The target was a DUF6933 domain-containing protein from Chitinophagaceae, or possibly one domain of it. Its site combined a helical surface, bearing acidic, nonpolar and aromatic side chains, with a neighbouring stretch that ran through loop and helix. The binder was a nanobody of 113 residues. Every structure and outcome here came from a prediction model, and nothing was measured at the bench.

Target sequence: MPVIIHAVQKLLNTSRLEAVQYISEPDKGQLLHSWYARLIRTGFSGKLLIMYVHEPSLLTVICKGKTIGKTWDEFVGRLPGLLQRIGFSKDLIQAEMSLMDNYVVAKTSSKAMLGHMNDMVVMLEYQCEQYPSYESISEEELQNNMTQYLYGTRNKGARYMTSVGYWKELLAGR

Starting nanobody: QVQLQESGGGLVQAGGSLRLSCAASGNIRALYIMGWYRQAPGKEREFVAAIRWNGDTNYADSVKGRFTISRDNAKNTVYLQMNSLKPEDTAVYYCASMFGRYWGQGTQVTVSS

Backbone model:
């Protein structure tokens, strides 16, 4: 099954992609099926980032670029290292990455996810301000900061934990 | 880049009230979201309440209806009004910004039966 990338119409238009009408179900055992994408302003003219956020864990990948199509390979390439750090086994990483051969795009639908991403945009834009240039922005540093600030502040009934905490609990059951 | 100082903790009887304050200084963008967390002896630090610059709030279920978070953006100060206090509310209360990127030193709240 393709990975689902949810994005607002503006990002879909600039990426020259059309949203699907129906969202597929994840494959049995697939953990990384659904993602939200959002543009991040860096304070450097004409220079943007894309933030990819996993639903529901809020695991975050940051890429330099303006469109989903141009950043897809970097997004996929950054995942294995992040997954290893949060405790995915090599076999589980290989299984999940084999499901990320392609993607479809969809419109946004989760108010909770949009609320989290609004908070994350403010935090990321603040952090980008601390860099002297676009080229010096460290996607790895930004990703690490975001994966440590995950709380269920906008999810009704959810436990308040980081994305790392989310995965530690889920993986302990496996 | 951000300094947070809590005040207003103390000893109170069950059913009583306390008002905590958190004075913040530093880069105003890092004060976008402010919150309160607490840690009881032998327990993990837990979320209590948060407030954003625009006034949007949310609360842990255990305090909803009893605690009220508010902010005065002119003073860069966040408040936690705690009513109908229970012994289970006994903890060190920490002010935080940016979902715990910056922390205060904490203030003790003790609720006696």
């Amino acid at each position: 099954m393709p990975v689902i990338i949810h994005a607002v119409q503006k990002l879909l238009n600039t990426s020259r992609l059309e949203a699907v009408q129906y969202i597929s179900e994840p494959d049995k055992g697939q953990l990384l099926h659904s993602w939200y994408a959002r543009l991040i302003r860096t304070g450097f003219s004409g220079k943007l980032l894309i933030m990819y956020v996993h639903e529901p864990s809020l695991l975050t990948v940051i890429c330099k670029g303006k469109t989903i199509g141009k950043t897809w390979d970097e997004f996929v390439g950054r995942l294995p290292g992040l997954l290893q750090r949060i405790g995915f086994s090599k076999d589980l990483i290989q299984a999940e990455m084999s499901l990320m051969d392609n993607y479809v795009v969809a419109k946004t639908s989760s108010k909770a996810m949009l609320g989290h991403m609004n908070d994350m945009v403010v935090m990321l834009e603040y952090q980008c301000e601390q860099y002297p240039s676009y080229e010096s922005i460290s996607e790895e540093e930004l990703q690490n900061n975001m994966t440590q600030y995950l709380y269920g502040t906008r999810n009704k009934g959810a436990r308040y934990m980081t994305s790392v905490g989310y995965w530690k609990e889920l993986l302990a059951g496996r | 880049q951000v300094q947070l100082q809590e005040s207003g903790g103390g000893l109170v009887q069950a059913g009583g009230s306390l008002r905590l304050s958190c004075a913040a200084s530093g880069n105003i963008r890092a004060l976008y979201i402010m919150g309160w967390y607490r840690q009881a002896p032998g327990k993990e630090r837990e979320f209590v309440a948060a407030i954003r610059w625009n006034g949007d709030t949310n609360y842990a279920d255990s305090v909803k209806g009893r605690f009220t978070i508010s902010r005065d953006n002119a003073k860069n100060t966040v408040y936690l009004q705690m009513n109908s206090l229970k012994p289970e509310d006994t903890a060190v209360y920490y002010c935080a910004s940016m979902f715990g990127r910056y922390w205060g030193q904490g203030t003790q709240v003790t609720v006696s039966s």

Numbering runs sequentially along each chain, without an antibody scheme. At the start, the nanobody's CDR1 lay against target D119, V122, Y126 and E129. CDR2 reached D119 and T153, while CDR3 rested on D119, M123, Y126 and Y149. Each round made one change to the nanobody and compared it with the parent, the best design up to then.

## Round 1: R52→W

R52→W, in CDR2, was far inferior by the score. The arginine had formed a salt bridge with target D119, though it also sat near the like charge of target R154. With tryptophan, the model could not place the nanobody reliably. This parent may have depended on that salt bridge, and it was kept.

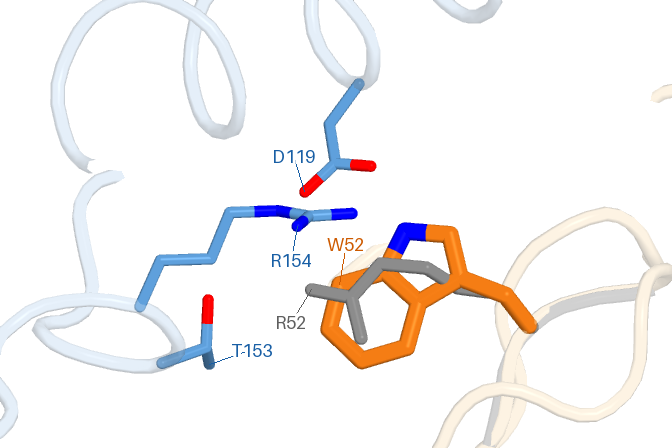
R52→W near target D119, T153 and R154, with the variant laid onto the parent's pose; the old side chain is gray, the new one orange and the target's residues blue. Each close-up shows one of several predicted models, with close polar atoms joined by dashes; some don't hold up in repeat predictions, and the text doesn't count them.

## Round 2: R101→L

R101→L, in CDR3, made the nanobody much more likely to bind, by the model. Arginine had only grazed target N145, whereas leucine packed against Y126 and Y149. A nonpolar side chain plausibly suited those aromatic rings better than a charged one, which is costly to strip of water.

The pose also shifted. Binder I33 settled on D119 and V122, and framework Y37 hydrogen-bonded to the backbone of target L150. This design became the parent.

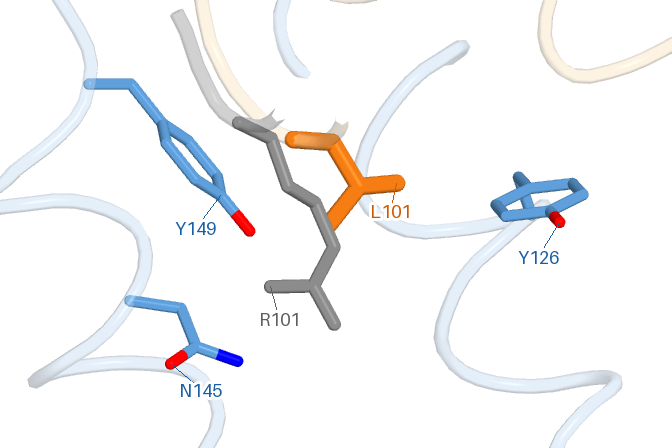
R101→L with target Y126, N145 and Y149.

## Round 3: A30→K

With A30→K, in CDR1, the design was far inferior by the score. Alanine had rested its methyl group on target Y126, and the lysine variant had no dependable pose. A long, charged side chain probably did not fit so close to the ring. Alanine stayed.

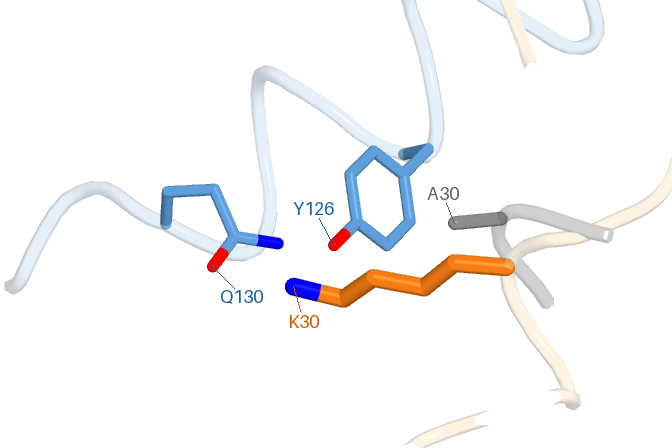
A30→K near target Y126 and Q130, with the variant laid onto the parent's pose.

## Round 4: N27→M

N27→M, also in CDR1, left the design about as likely to bind, by the model. Both side chains packed on target Y126, and framework F47 picked up a contact with target M161. Neither that contact nor the greasier side chain brought a clear gain, so the parent stood.

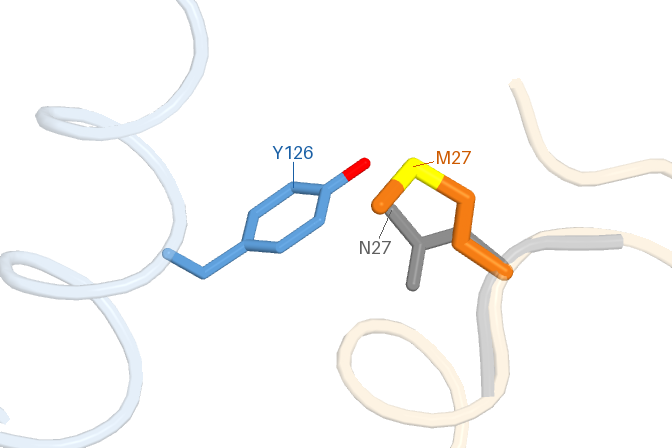
N27→M beside target Y126.

## Round 5: G100→A

G100→A, in CDR3, was inferior by the score. Glycine had brushed target Y149, and alanine brushed L150 instead. The pose moved: binder F47 and N58 gained packing on T153, but I33 left V122 and Y37 lost its hydrogen bond to the L150 backbone. Glycine allows backbone shapes that alanine resists, and the loop may have needed that freedom. The change was dropped.

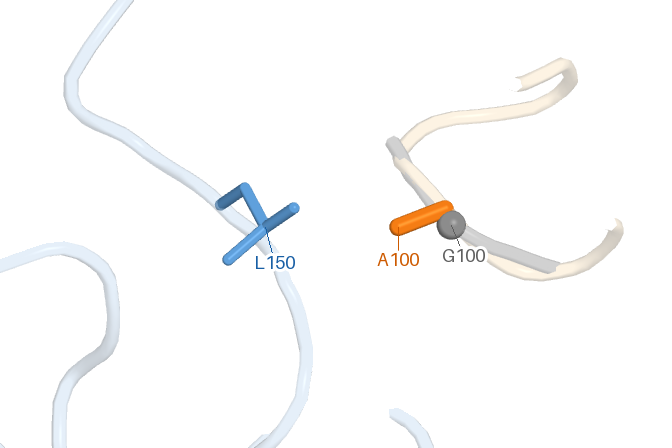
G100→A beside target L150.

## Round 6: M98→W

By the model, M98→W made binding much less likely. This CDR3 methionine had nestled against target V122, M123 and Y126, and with tryptophan no trustworthy pose emerged. A flexible chain can mould itself to a helical surface, where a broad, rigid ring may have found no room. Methionine was retained.

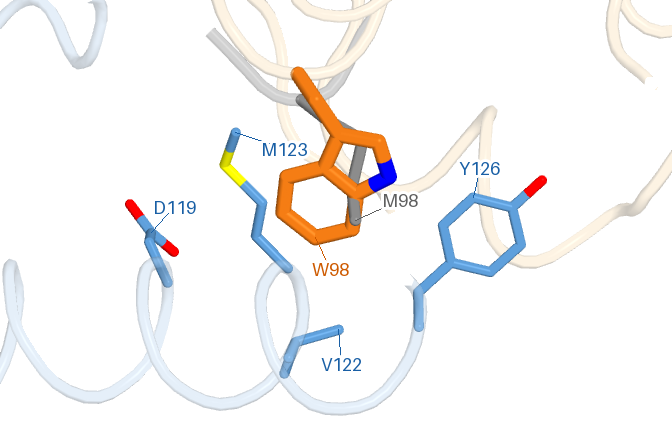
M98→W with target D119, V122, M123 and Y126.

## Round 7: N27→I

N27→I was about level with the parent by the score. Asparagine had packed on target Y126, while isoleucine made no lasting contact with the target. Since losing the contact cost so little, position 27 appeared to supply little of the predicted binding. The parent was unchanged.

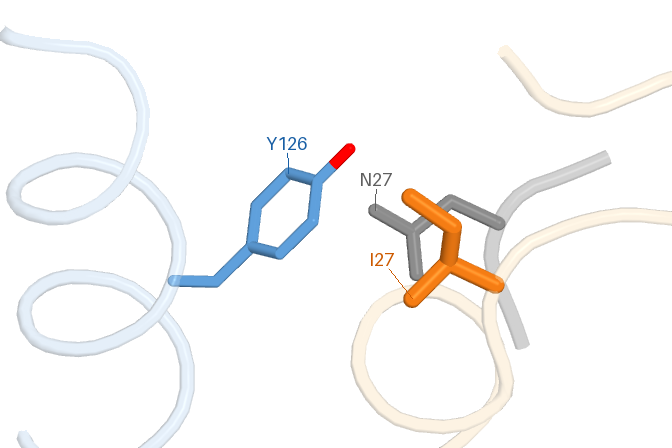
N27→I near target Y126.

## Round 8: R52→W

R52→W, now on the parent carrying L101, was far superior by the score. Arginine's salt bridge to target D119 gave way to a hydrogen bond from tryptophan, which also packed against T153 and R154. The indole ring offered both an NH for the acid and a flat face for its neighbours.

As the pose shifted, binder Y32 packed on and hydrogen-bonded to D119. Binder Y37 traded its hydrogen bond with the L150 backbone for one with T153, and I33 came away from D119 and V122.

The same change had fared badly in round 1, and the two parents differed only at position 101. Perhaps leucine anchored CDR3 well enough for the salt bridge to be given up. The design with both changes became the parent.

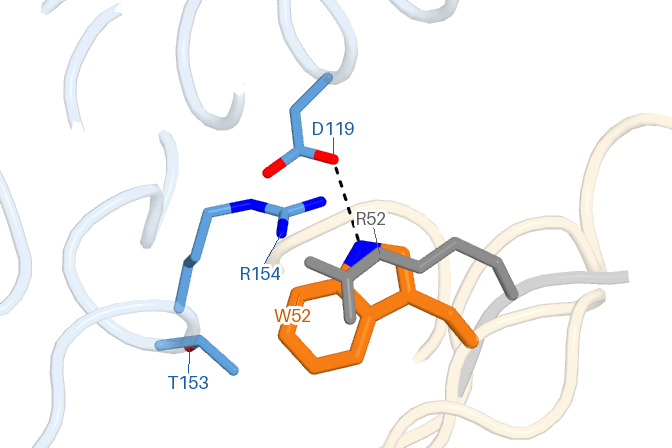
R52→W with target D119, T153 and R154.

## Round 9: A30→D

A30→D left the nanobody far less likely to bind, by the model. Alanine had still been touching target Y126, and with aspartate the placement became uncertain. Both signs of charge had now fared poorly here, suggesting a need for something small and uncharged. The change was set aside.

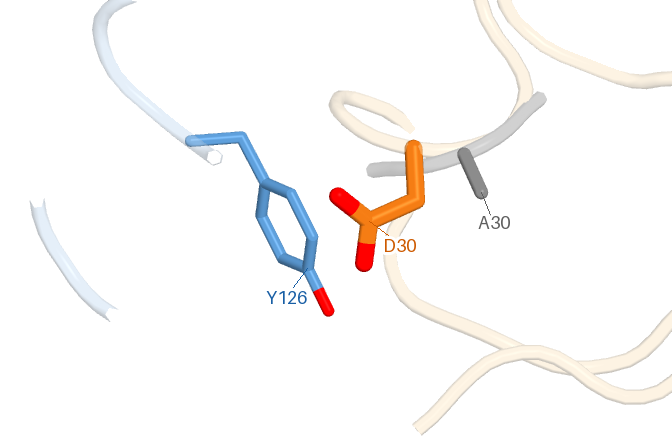
A30→D beside target Y126.

## Round 10: Y102→W

The CDR3 change Y102→W proved far inferior by the score. Tyrosine had both packed on target Y126 and hydrogen-bonded to it. Tryptophan hardly reached that residue, and binder F47 lost its contact with M161. The larger ring evidently could not reproduce tyrosine's fit, so Y102 remained.

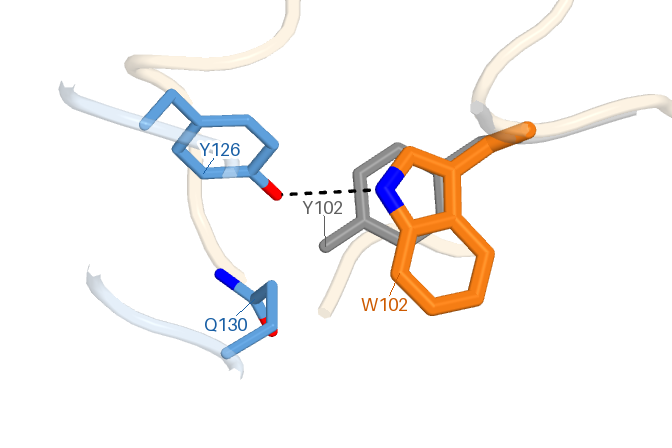
Y102→W near target Y126 and Q130, with the parent laid onto the variant's pose.

## Round 11: N27→Y

For N27→Y, the model judged binding much less likely. In this parent, asparagine only skimmed target Y126, whereas tyrosine packed against it. The contacts did not explain the loss. Methionine and isoleucine had been tolerated, though on an earlier parent, so either the bulky ring or the altered setting could have mattered. Asparagine was kept.

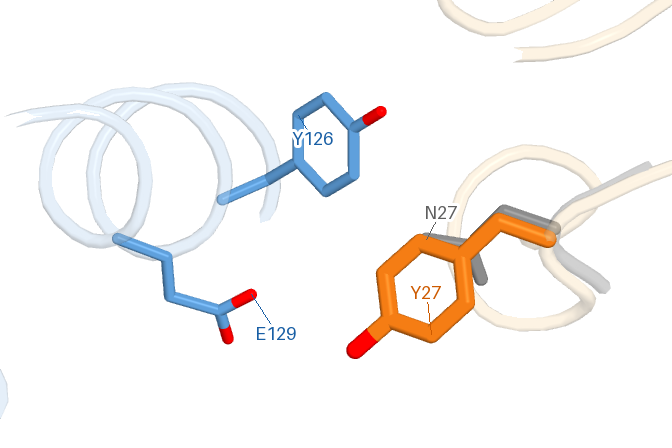
N27→Y with target Y126 and E129.

## Round 12: W52→K

By the score, W52→K was far inferior. Lysine restored a salt bridge to target D119 but gave up tryptophan's packing on T153 and R154. In the shifted pose, binder N27 packed on Y126, F47 moved from T153 and M161 to L150, and N58 hydrogen-bonded to Y160. Binder Y37 lost its hydrogen bond to T153.

With L101 present, tryptophan had outdone both arginine and lysine, suggesting that its packing was worth more here than a charge pair. It stayed.

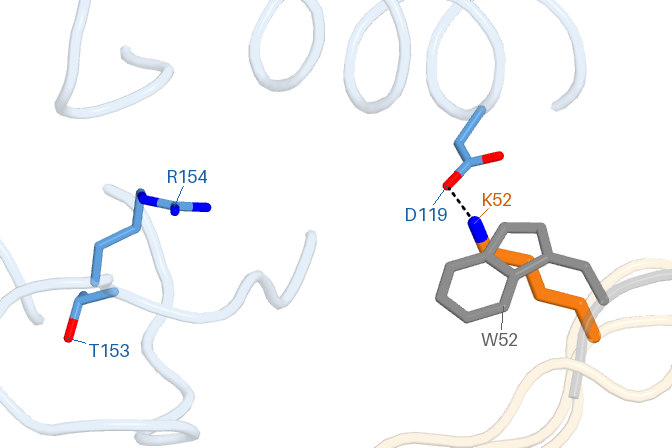
W52→K with target D119, T153 and R154.

## Round 13: Y32→N

Y32→N, in CDR1, produced a design much less likely to bind, by the model. Tyrosine had packed on target D119 and V122 and hydrogen-bonded to D119. Asparagine kept only V122, probably being too short to span both.

The pose rearranged, adding packing of binder R29 on E129, I33 on V122 and W52 on D119. However, W52 left T153, F47 left M161, and N58 lost a hydrogen bond to the backbone of target N155. The parent was retained.

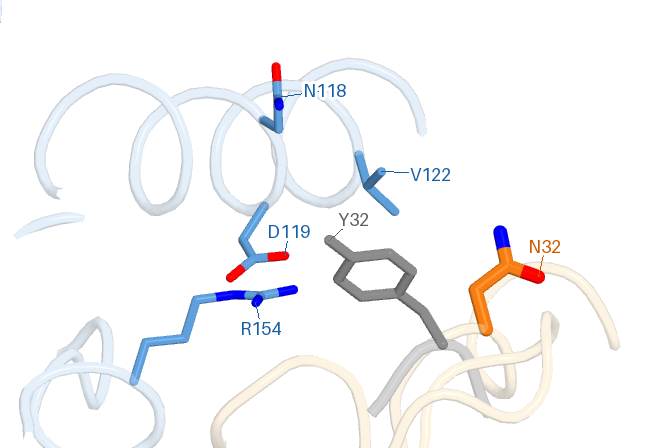
Y32→N with target N118, D119, V122 and R154.

## Round 14: M98→W

M98→W, on the parent carrying W52 and L101, was far inferior by the score. Methionine had been packing on target M123 and Y126, and tryptophan again left the model unsure of the pose. The repeat pointed to a lack of room on both parents. The change was discarded.

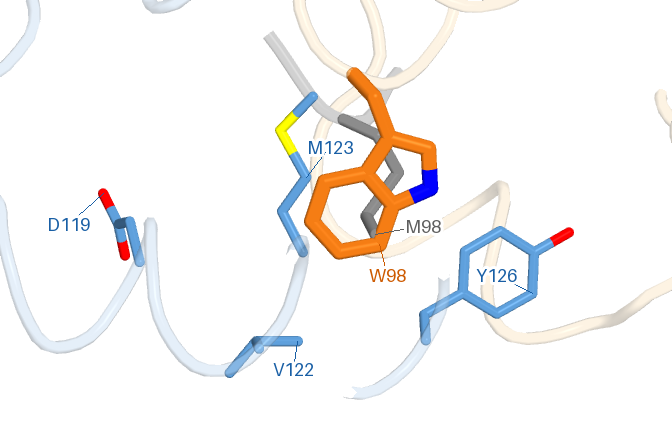
M98→W with target D119, V122, M123 and Y126.

## Round 15: A30→K

On that same parent, A30→K made binding far less likely, by the model. Alanine's contact with target Y126 gave way to no reliable pose, as in round 3. Lysine's length or charge seemed just as ill suited in this setting, and alanine stayed.

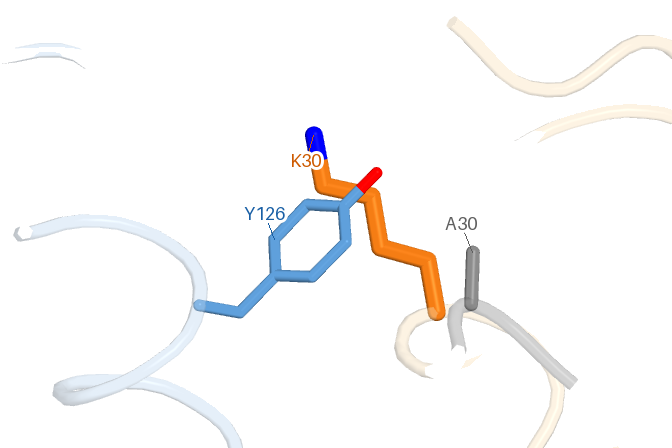
A30→K near target Y126, with the variant laid onto the parent's pose.

## The best design and what the target wanted

The best design came from round 8 and carried R52→W/R101→L. It was far superior to the start by the score, and its interface was predicted with confidence.

Final nanobody: QVQLQESGGGLVQAGGSLRLSCAASGNIRALYIMGWYRQAPGKEREFVAAIWWNGDTNYADSVKGRFTISRDNAKNTVYLQMNSLKPEDTAVYYCASMFGLYWGQGTQVTVSS

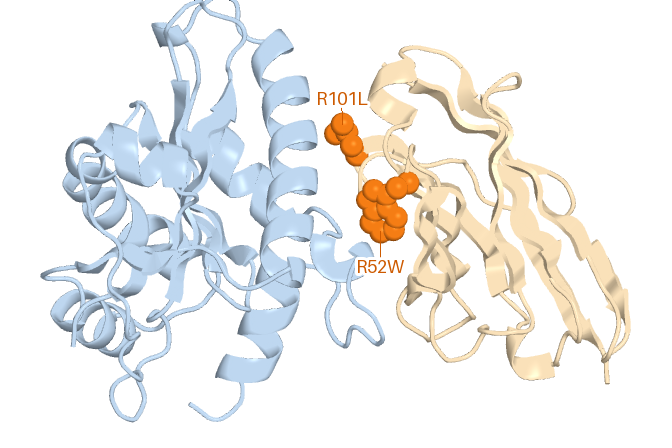
The whole final complex, with the target pale blue, the binder pale orange and the side chains that differ from the start as orange spheres.

Around target Y126, the predictions favored closely fitted, uncharged side chains on the binder: small A30, flexible M98 that also met M123, nonpolar L101 that also met Y149, and Y102 with its hydrogen bond. At target D119, they favored aromatic hydrogen-bond donors, namely binder Y32, which also covered V122, and W52, which also covered T153 and R154. W52 was favored only once L101 was present.

Other binder residues carried contacts but were never varied, so their preferences remained unknown. F99 spread across D119, M123 and the stretch from Y149 to T153, and R29 formed a salt bridge with E129. Framework Y37, F47 and W103, with CDR2's N58, held the region from L150 to M161.

The predictions argued against charge at binder positions 30 and 101, tryptophan at 98 or 102, alanine at 100, asparagine at 32, lysine in place of W52 and tyrosine at 27. Overall, they favored nonpolar packing of the right size around Y126 and Y149, joined to rings that could both pack on the target and hydrogen-bond to D119.